# A nanobody against LAMTOR5, one mutation at a time

Our target is late endosomal/lysosomal adaptor and MAPK and MTOR activator 5, or LAMTOR5, from ants of the tribe Attini.

Here is its sequence: MERNLVKTLDDTHDKEGIIGCILADHAGLCLGVKGDASSDSAGLIAAIADLVAKLEPKSGSPIISLQNDNKQCIILRKEPVVGAIYKDISI

And here is our starting nanobody: EVQVVESGGGLVQPGGSLRLSCAASGFTFNDDTTRMAWYRQAPGNQHERVAIIYSNGKLVYRDSVKGRFTISRDNAKNTGYLQMNSLKSEDTAVYYCATSDRPFSYGEGEFEYWGQGTQVTVSS

Folding the sequences together gives this model.
């Protein structure tokens, strides 16, 4: 588990445009973090995913995107975890 | 008190080079938390990000400067740099250094600390 999780975070973090990533369980415990991301955000990421599931109860596992001019945070729940990817999206 | 001061601007002919410096005081650059970016603004234009170096060392450049500009950081000198080569007239602007000591700054002022700017003028 931990070795596969570390490899998954490393592989994700190495992709072009990705500046950071984080994995958490559904209770908000940080399972791993790479790059320009904070383990302190694990609880918030899990909470956002939970609230979106309540907002859209029939949508299954929606992809959540938070975006400003330069950055995008993509949150996805995939049991048993929730993950977030931070991308630099400068135009 | 935190201060960020740019230097190295000036007048240069097209095709020339300049090296901008961004000296910080009041906090220490480090590989765990510090992000640094260069922004520029020409008269009548919106403020735009030119380059950023993230705390993990990842570099992102505006497309119009890729291959010509290089951002770097020297933590021992508490100083960041922008090496600008093959300068063009459209690079004329005031250049601002921006820094943050937080590992994540989504959605609110991406950078806490800004310099006063240094003028770069590319003219024949």
């Amino acid at each position: 588990m931990e070795r596969n999780l570390v490899k998954t975070l490393d592989d994700t973090h190495d992709k072009e445009g990705i500046i950071g990533c984080i994995l958490a369980d559904h209770a908000g415990l940080c399972l791993g973090v790479k790059g320009d991301a904070s383990s302190d955000s694990a609880g918030l990421i899990a909470a956002i995913a939970d609230l979106v599931a309540k907002l859209e109860p029939k949508s299954g596992s929606p992809i959540i995107s938070l975006q400003n001019d330069n950055k995008q945070c993509i949150i996805l729940r995939k049991e048993p975890v929730v993950g977030a990817i931070y991308k630099d999206i400068s135009i | 008190e935190v201060q960020v001061v740019e230097s190295g601007g000036g007048l240069v002919q097209p095709g020339g080079s300049l090296r901008l410096s961004c000296a910080a005081s009041g906090f220490t650059f480090n590989d765990d938390t510090t992000r640094m970016a260069w922004y520029r603004q020409a008269p009548g234009n919106q403020h735009e990000r030119v380059a950023i170096i993230y705390s993990n060392g990842k570099l992102v450049y505006r497309d119009s400067v890729k291959g010509r500009f290089t951002i770097s950081r020297d933590n021992a000198k508490n100083t960041g740099y922008l090496q600008m080569n093959s300068l063009k007239s459209e690079d004329t602007a005031v250049y601002y250094c921006a820094t943050s000591d937080r590992p994540f700054s989504y959605g609110e002022g991406e950078f806490e600390y800004w310099g006063q700017g240094t003028q770069v003028t590319v003219s024949s």

The site on the target mixes charged residues, such as Asp36, Asp40, Lys71 and Asp88, with hydrophobic ones, such as Ile19, Cys73 and Tyr86. It spans strands, loops and helices, the last contributing His13 and Ser41.

Every structure here is computed, and every verdict on binding is a prediction from a modeled interface, with nothing measured. Residues are numbered sequentially along each chain, without an antibody scheme. We compare each mutant with the incumbent, meaning the best design so far.

## 1. Tyrosine 54 to serine

We begin in the binder's second binding loop, CDR2, changing tyrosine 54 to serine. The starting design cannot be placed reliably on the target, so we cannot say what Tyr54 touches. The mutation is predicted to be harmful. The mutant's placement is uncertain too, and we can only guess that the aromatic ring is missed.

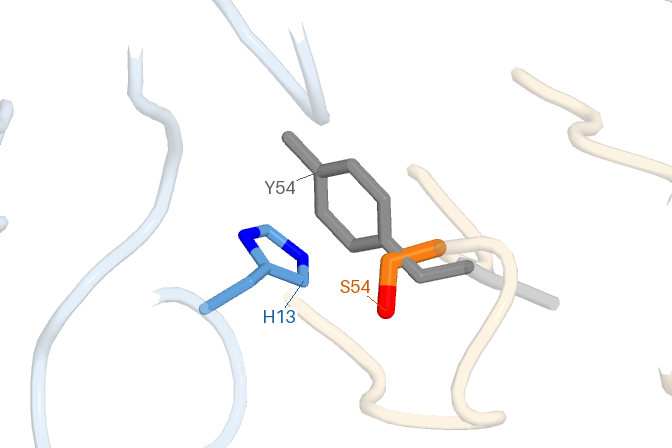
Tyrosine 54 (gray) to serine (orange), with target His13 in blue and the old binder laid onto the new pose. Only one of the repeated predictions is pictured each time, with dashes for its possible hydrogen bonds; the text counts only contacts that most of the models share.

## 2. Arginine 35 to serine

In the binder's CDR1 we change arginine 35 to serine, again without knowing the old contacts. This is predicted to be harmless. Removing the long, positive side chain leaves the pose unresolved and offers no advantage, so we keep the starting design.

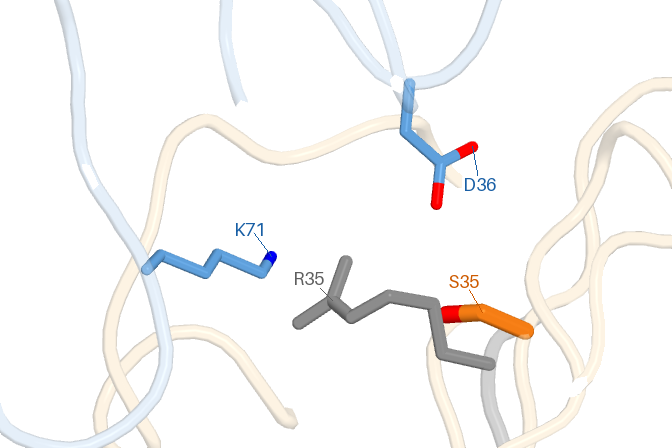
Arginine 35 to serine, with target Asp36 and Lys71.

## 3. Tyrosine 54 to methionine

Back in CDR2, where the ring's partners are unknown, we change tyrosine 54 to methionine. The mutation is predicted to be harmful. No dependable pose emerges, though the result hints that a flexible hydrophobic chain cannot stand in for tyrosine.

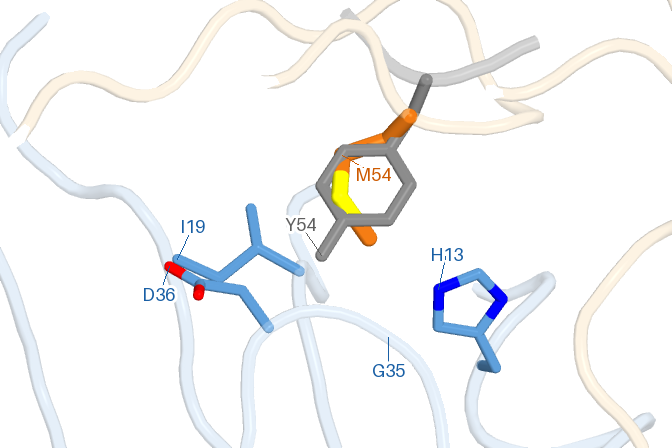
Tyrosine 54 to methionine, overlaid near target His13, Ile19, Gly35 and Asp36.

## 4. Lysine 58 to asparagine

Next comes lysine 58 to asparagine, at another CDR2 position with no assignable contacts. Trading the charge for a shorter, neutral amide is predicted to be harmless. The binder still has no clear placement, and Lys58 stays.

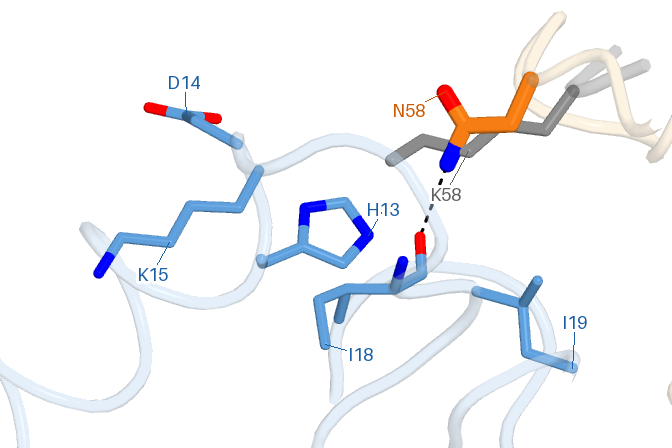
Lysine 58 to asparagine, with target His13, Asp14, Lys15, Ile18 and Ile19.

## 5. Glutamate 110 to tyrosine

Moving to the binder's CDR3, we change glutamate 110 to tyrosine, with the glutamate's surroundings undetermined. Replacing the acid with a bulky ring is predicted to be harmful. Neither model is reliable enough to tell us why.

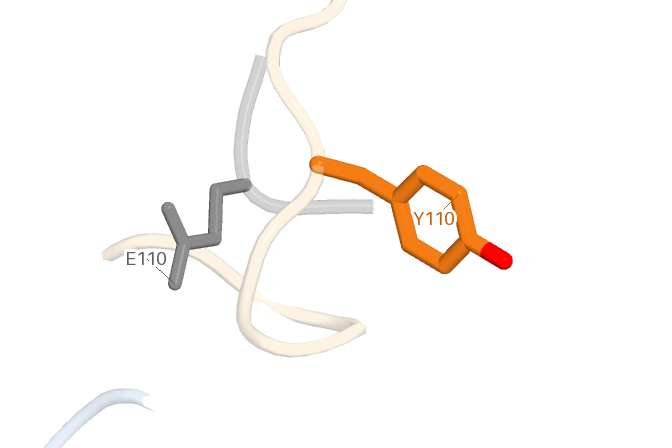
Glutamate 110 to tyrosine, overlaid, with no target residue close enough to draw.

## 6. Tyrosine 54 to arginine

Now we change tyrosine 54 to arginine in CDR2, still with no picture of the tyrosine's contacts. This is predicted to be harmful, and the pose remains doubtful. Small, hydrophobic and positive replacements have all fallen short, which suggests a preference for tyrosine itself.

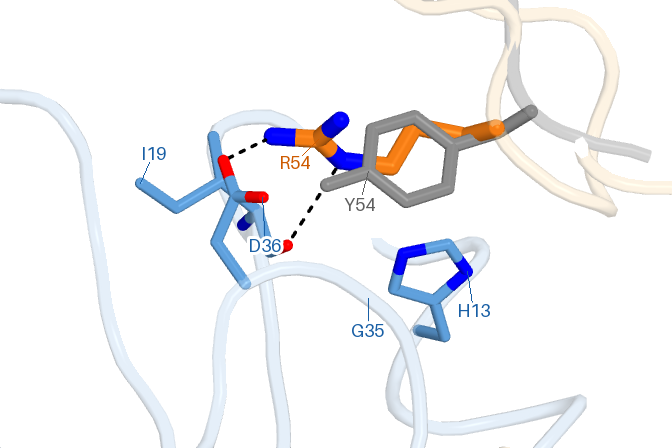
Tyrosine 54 to arginine, overlaid near target His13, Ile19, Gly35 and Asp36.

## 7. Valine 60 to alanine

Further along CDR2 we change valine 60 to alanine, and the valine likewise has no established partners. The mutation is predicted to be strongly helpful. We now have a credible complex, in which binder Ala60 rests against target Asp88. A plausible reading is that the branched valine is too large for this close approach, while a lone methyl group fits. This mutant becomes the incumbent.

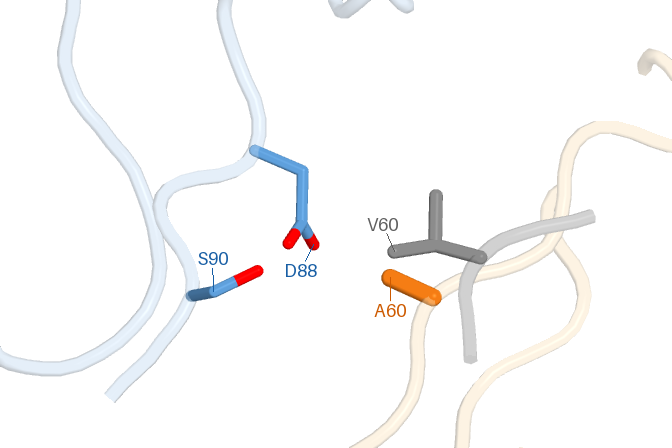
Valine 60 to alanine, with target Asp88 and Ser90.

## 8. Tyrosine 106 to phenylalanine

Carrying Ala60 forward, we change tyrosine 106 to phenylalanine in CDR3. The tyrosine lies against target Cys73 and Tyr86, and its backbone hydrogen-bonds to target Ser41. The swap is predicted to be harmless.

Phe106 keeps the packing, so the hydroxyl seems dispensable. The Ser41 bond goes, binder Arg35 stops packing against target Asp36, and binder Arg49 nears the similarly charged target Lys71, all without apparent net cost. The incumbent stands.

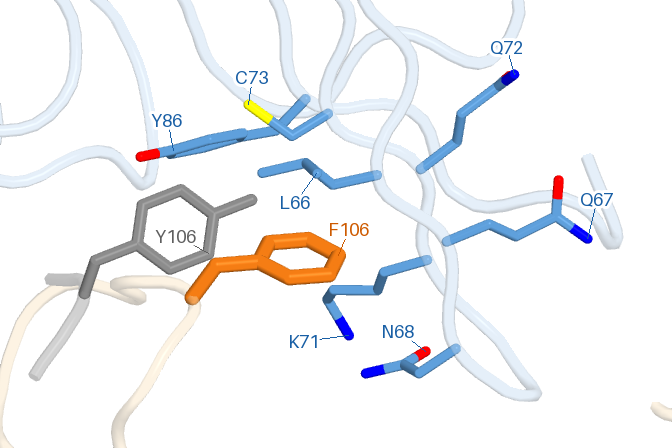
Tyrosine 106 to phenylalanine, with target residues including Leu66, Lys71, Cys73 and Tyr86.

## 9. Phenylalanine 104 to leucine

Nearby in CDR3 we change phenylalanine 104 to leucine. The phenylalanine contacts target Tyr86, while its backbone hydrogen-bonds to target Asp36 and the backbone of Ser38. This mutation is predicted to be very harmful, and the binder loses its well-defined pose. Perhaps branched leucine fits poorly where a flat ring lay, but we have no contacts to confirm that.

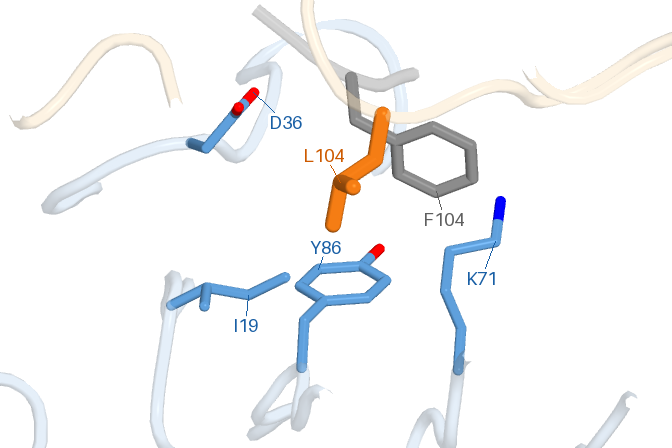
Phenylalanine 104 to leucine, with target Ile19, Asp36, Lys71 and Tyr86.

## 10. Asparagine 56 to glycine

In CDR2 we change asparagine 56 to glycine. The asparagine leans on target His13 and hydrogen-bonds to it and to the backbone of target Ile19. Removing this side chain is predicted to be very helpful.

Gly56 only grazes target His13 and Gly35, but look at its neighbors. Binder Ser55 gains a backbone-to-backbone hydrogen bond with target Asp36, and binder Lys58 settles against target His13 and Ile19. Glycine's small size and flexibility probably let the loop seat better. That seems to outweigh the losses in CDR3, where Pro103 leaves target Ser38 and Glu110 gives up a salt bridge to target Lys71. Our new incumbent carries Ala60 and Gly56.

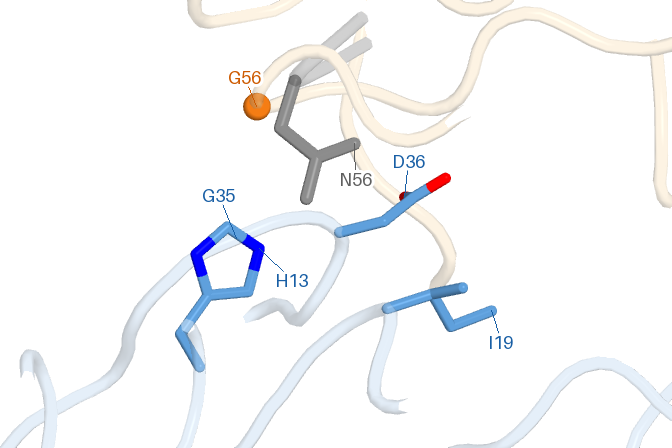
Asparagine 56 to glycine, with target His13, Ile19, Gly35 and Asp36.

## 11. Arginine 35 to glutamate

We return to CDR1 and change arginine 35 to glutamate. In the incumbent, the arginine presses against target Asp36 and forms a salt bridge with it. Reversing the charge is predicted to be severely harmful. No trustworthy pose remains, probably because an attraction has become a repulsion between acids. Serine's earlier tolerance here came in a design with no settled interface to lose.

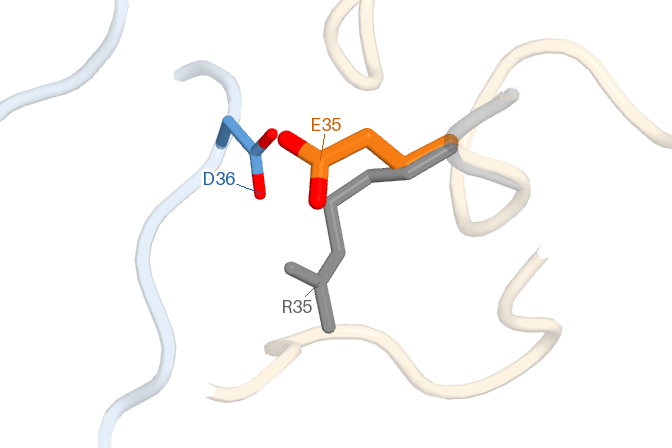
Arginine 35 to glutamate, laid onto the earlier pose beside target Asp36.

## 12. Serine 55 to arginine

This mutant changes serine 55 to arginine in CDR2. The serine sits against target Asp36 and hydrogen-bonds to it through its own backbone. The mutation is predicted to be harmful.

Arg55 preserves those contacts but forms no salt bridge with the acid. Binder Arg35 and Pro103 lose their packing against Asp36, and binder Tyr106 loses its bond to target Ser41. In exchange, binder Pro103, Tyr106 and Glu110 reach target Ser38, Leu66 and Lys71, respectively. The larger side chain seems to shift the interface into a poorer arrangement.

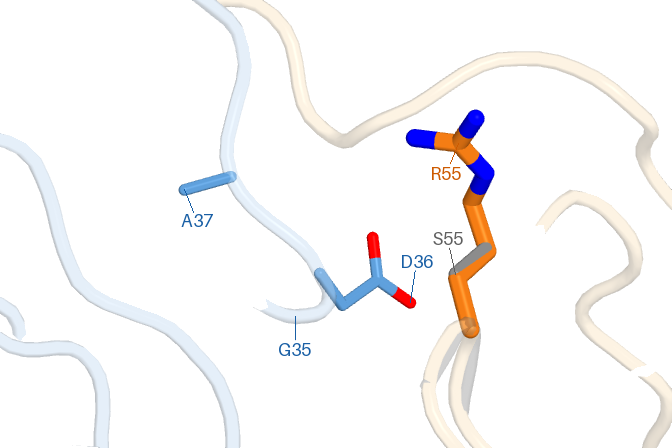
Serine 55 to arginine, with target Gly35, Asp36 and Ala37.

## 13. Phenylalanine 104 to glycine

Now consider phenylalanine 104 to glycine. In this incumbent, the CDR3 ring touches target Lys71 and Tyr86, and its backbone bonds to target Asp36 and Ser38. Deleting the ring is predicted to be harmless.

Gly104 keeps only the Asp36 bond. Binder Ser105 gains a backbone hydrogen bond to target Lys71, and binder Glu108 moves away from the like charge of target Asp40. These shifts may offset the losses, which include binder Arg35's salt bridge and Tyr106's bond to target Ser41. Leucine's penalty may therefore reflect its shape, or the earlier background, more than the missing ring. We keep Phe104.

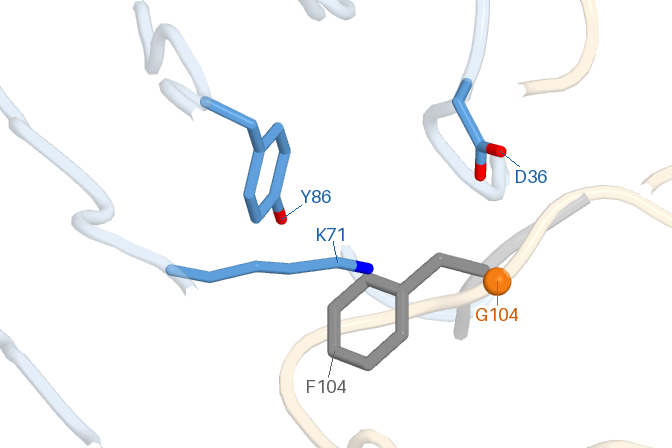
Phenylalanine 104 to glycine, with target Asp36, Lys71 and Tyr86.

## 14. Tyrosine 54 to arginine

We revisit tyrosine 54 to arginine, this time with a defined pose. The CDR2 tyrosine nestles against target Ile19, Asp36 and Asp88 and hydrogen-bonds to Asp88. The mutation is predicted to be very harmful, and the mutant cannot be placed with confidence. Although acids flank this position, a positive charge apparently cannot replace the ring's shape and hydroxyl.

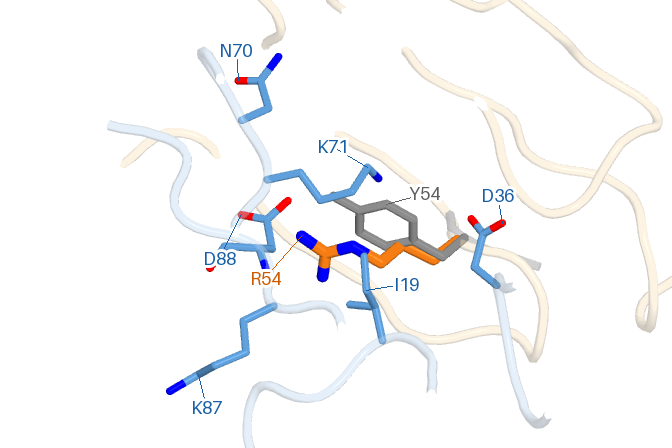
Tyrosine 54 to arginine, laid onto the earlier pose near target Ile19, Asp36, Lys71 and Asp88.

## 15. Tyrosine 106 to phenylalanine

We also repeat tyrosine 106 to phenylalanine, now alongside Gly56. The CDR3 tyrosine still contacts target Cys73 and Tyr86, with a backbone bond to target Ser41. Once more the swap is predicted to be harmless.

Phe106 retains all of this and adds packing against target Ser41 and Ile45. At target Asp36, binder Phe104 gains packing while binder Arg35 loses it. Either ring seems to suit this largely hydrophobic patch, and the incumbent keeps Tyr106.

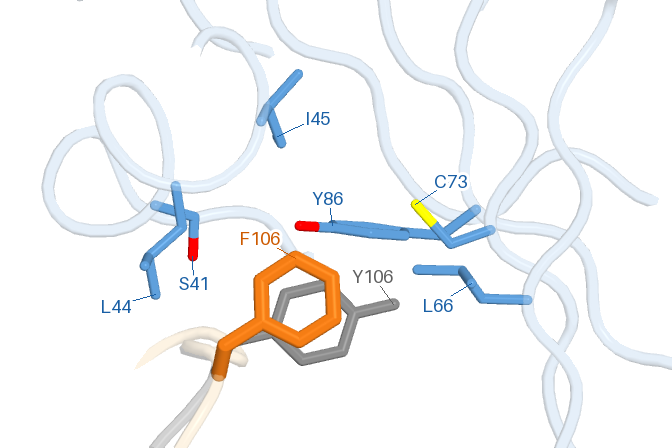
Tyrosine 106 to phenylalanine, with target Ser41, Leu44, Ile45, Leu66, Cys73 and Tyr86.

## 16. Serine 55 to histidine

Next is serine 55 to histidine, where CDR2 meets target Asp36 through packing and backbone hydrogen bonds. This is predicted to be strongly harmful.

His55 holds the local contacts, yet binder Arg35 and Pro103 no longer pack against Asp36, and binder Tyr106 releases target Ser41. Arginine here causes the same losses but gains contacts elsewhere, which may explain its smaller penalty. Both results suggest that bulk at this position disturbs the wider interface.

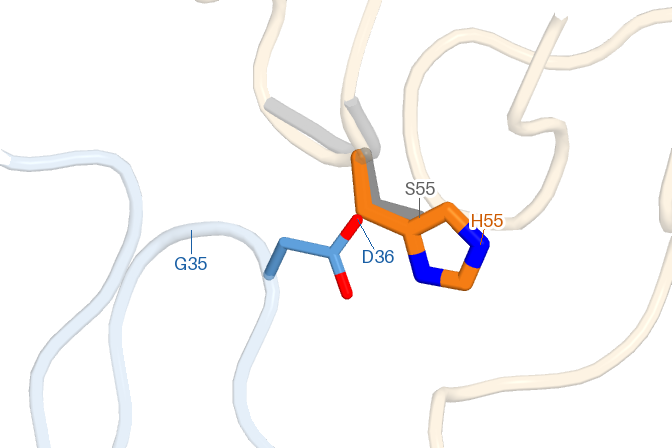
Serine 55 to histidine, with target Gly35 and Asp36.

## 17. Glutamate 110 to tyrosine

In CDR3 we again change glutamate 110 to tyrosine. The glutamate now just brushes target Asn68, Asn70 and Lys71. The mutation is predicted to be very harmful, leaving no reliable pose. Such light contacts do not explain so large an effect, though the acid's charge may complement Lys71, or the ring may distort the binder's loop.

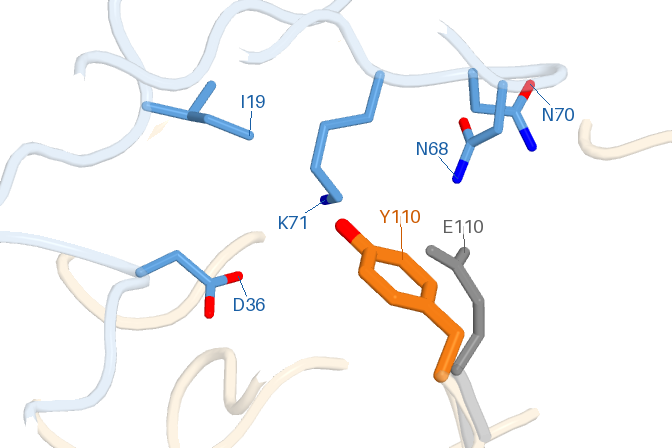
Glutamate 110 to tyrosine, laid onto the earlier pose with target residues including Asn68, Asn70 and Lys71.

## 18. Glycine 56 to leucine

Here we change glycine 56 to leucine, where CDR2 skims target His13 and Gly35. Adding the side chain is predicted to be severely harmful.

Leu56 does pack against target His13, Lys34 and Gly35, and binder Tyr54 reaches target Lys71. However, binder Ser55 trades its backbone-to-backbone bond with target Asp36 for side-chain hydrogen bonds, and both it and binder Pro103 lose their packing there. Like asparagine, leucine probably props the loop out of its best position.

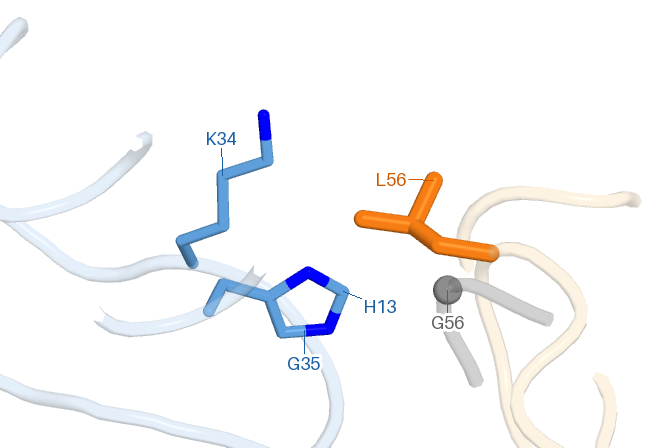
Glycine 56 to leucine, with target His13, Lys34 and Gly35.

## 19. Arginine 35 to lysine

In CDR1 we change arginine 35 to lysine, replacing a residue that contacts target Asp36 and forms a salt bridge to it. Although the charge is conserved, the mutation is predicted to be harmful.

Lys35 misses the bridge and sits near the positive target Lys71. Binder Ser55 loses a backbone bond to Asp36, while binder Pro103 and Arg49 lose packing against target Asp36 and Asn70, respectively. Arginine's longer reach and broad tip seem to position the charge better.

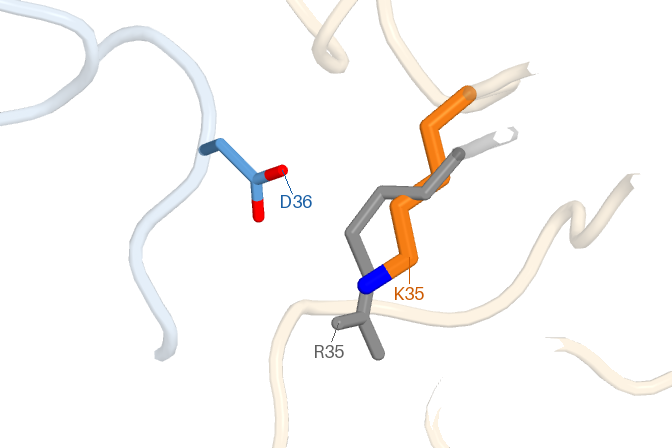
Arginine 35 to lysine, with target Asp36.

## What this target asks of a binder

The best design combines valine 60 to alanine with asparagine 56 to glycine. It has a confidently modeled interface and is predicted to bind far better than the start.

Here is its sequence: EVQVVESGGGLVQPGGSLRLSCAASGFTFNDDTTRMAWYRQAPGNQHERVAIIYSGGKLAYRDSVKGRFTISRDNAKNTGYLQMNSLKSEDTAVYYCATSDRPFSYGEGEFEYWGQGTQVTVSS

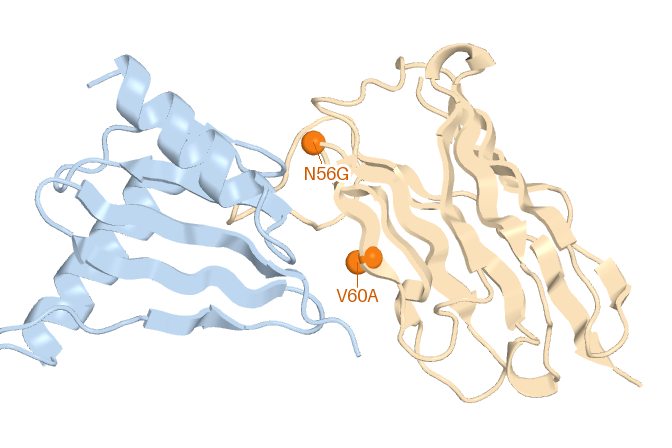
The final complex, with the target pale blue, the binder pale orange and the side chains that differ from the start as orange spheres.

The predictions favor a CDR2 that can lie close to the target, with glycine at 56, alanine at 60 and a small serine at 55. They favor binder Arg35 reaching target Asp36, and binder Tyr54 fitting among target Ile19, Asp36 and Asp88. In the model, binder Lys58 also hydrogen-bonds to the target backbone at His13, Lys15 and Ile18, and framework Arg49 forms a salt bridge with target Asp88, though neither is tested in this pose.

In CDR3, the predictions accept tyrosine or phenylalanine at 106 against target Cys73 and Tyr86, tolerate phenylalanine or glycine at 104, and prefer glutamate to tyrosine at 110. They argue against leucine at 104, glutamate or lysine at 35, replacing Tyr54, and extra bulk at 55, 56 or 60, even when that bulk makes new contacts of its own.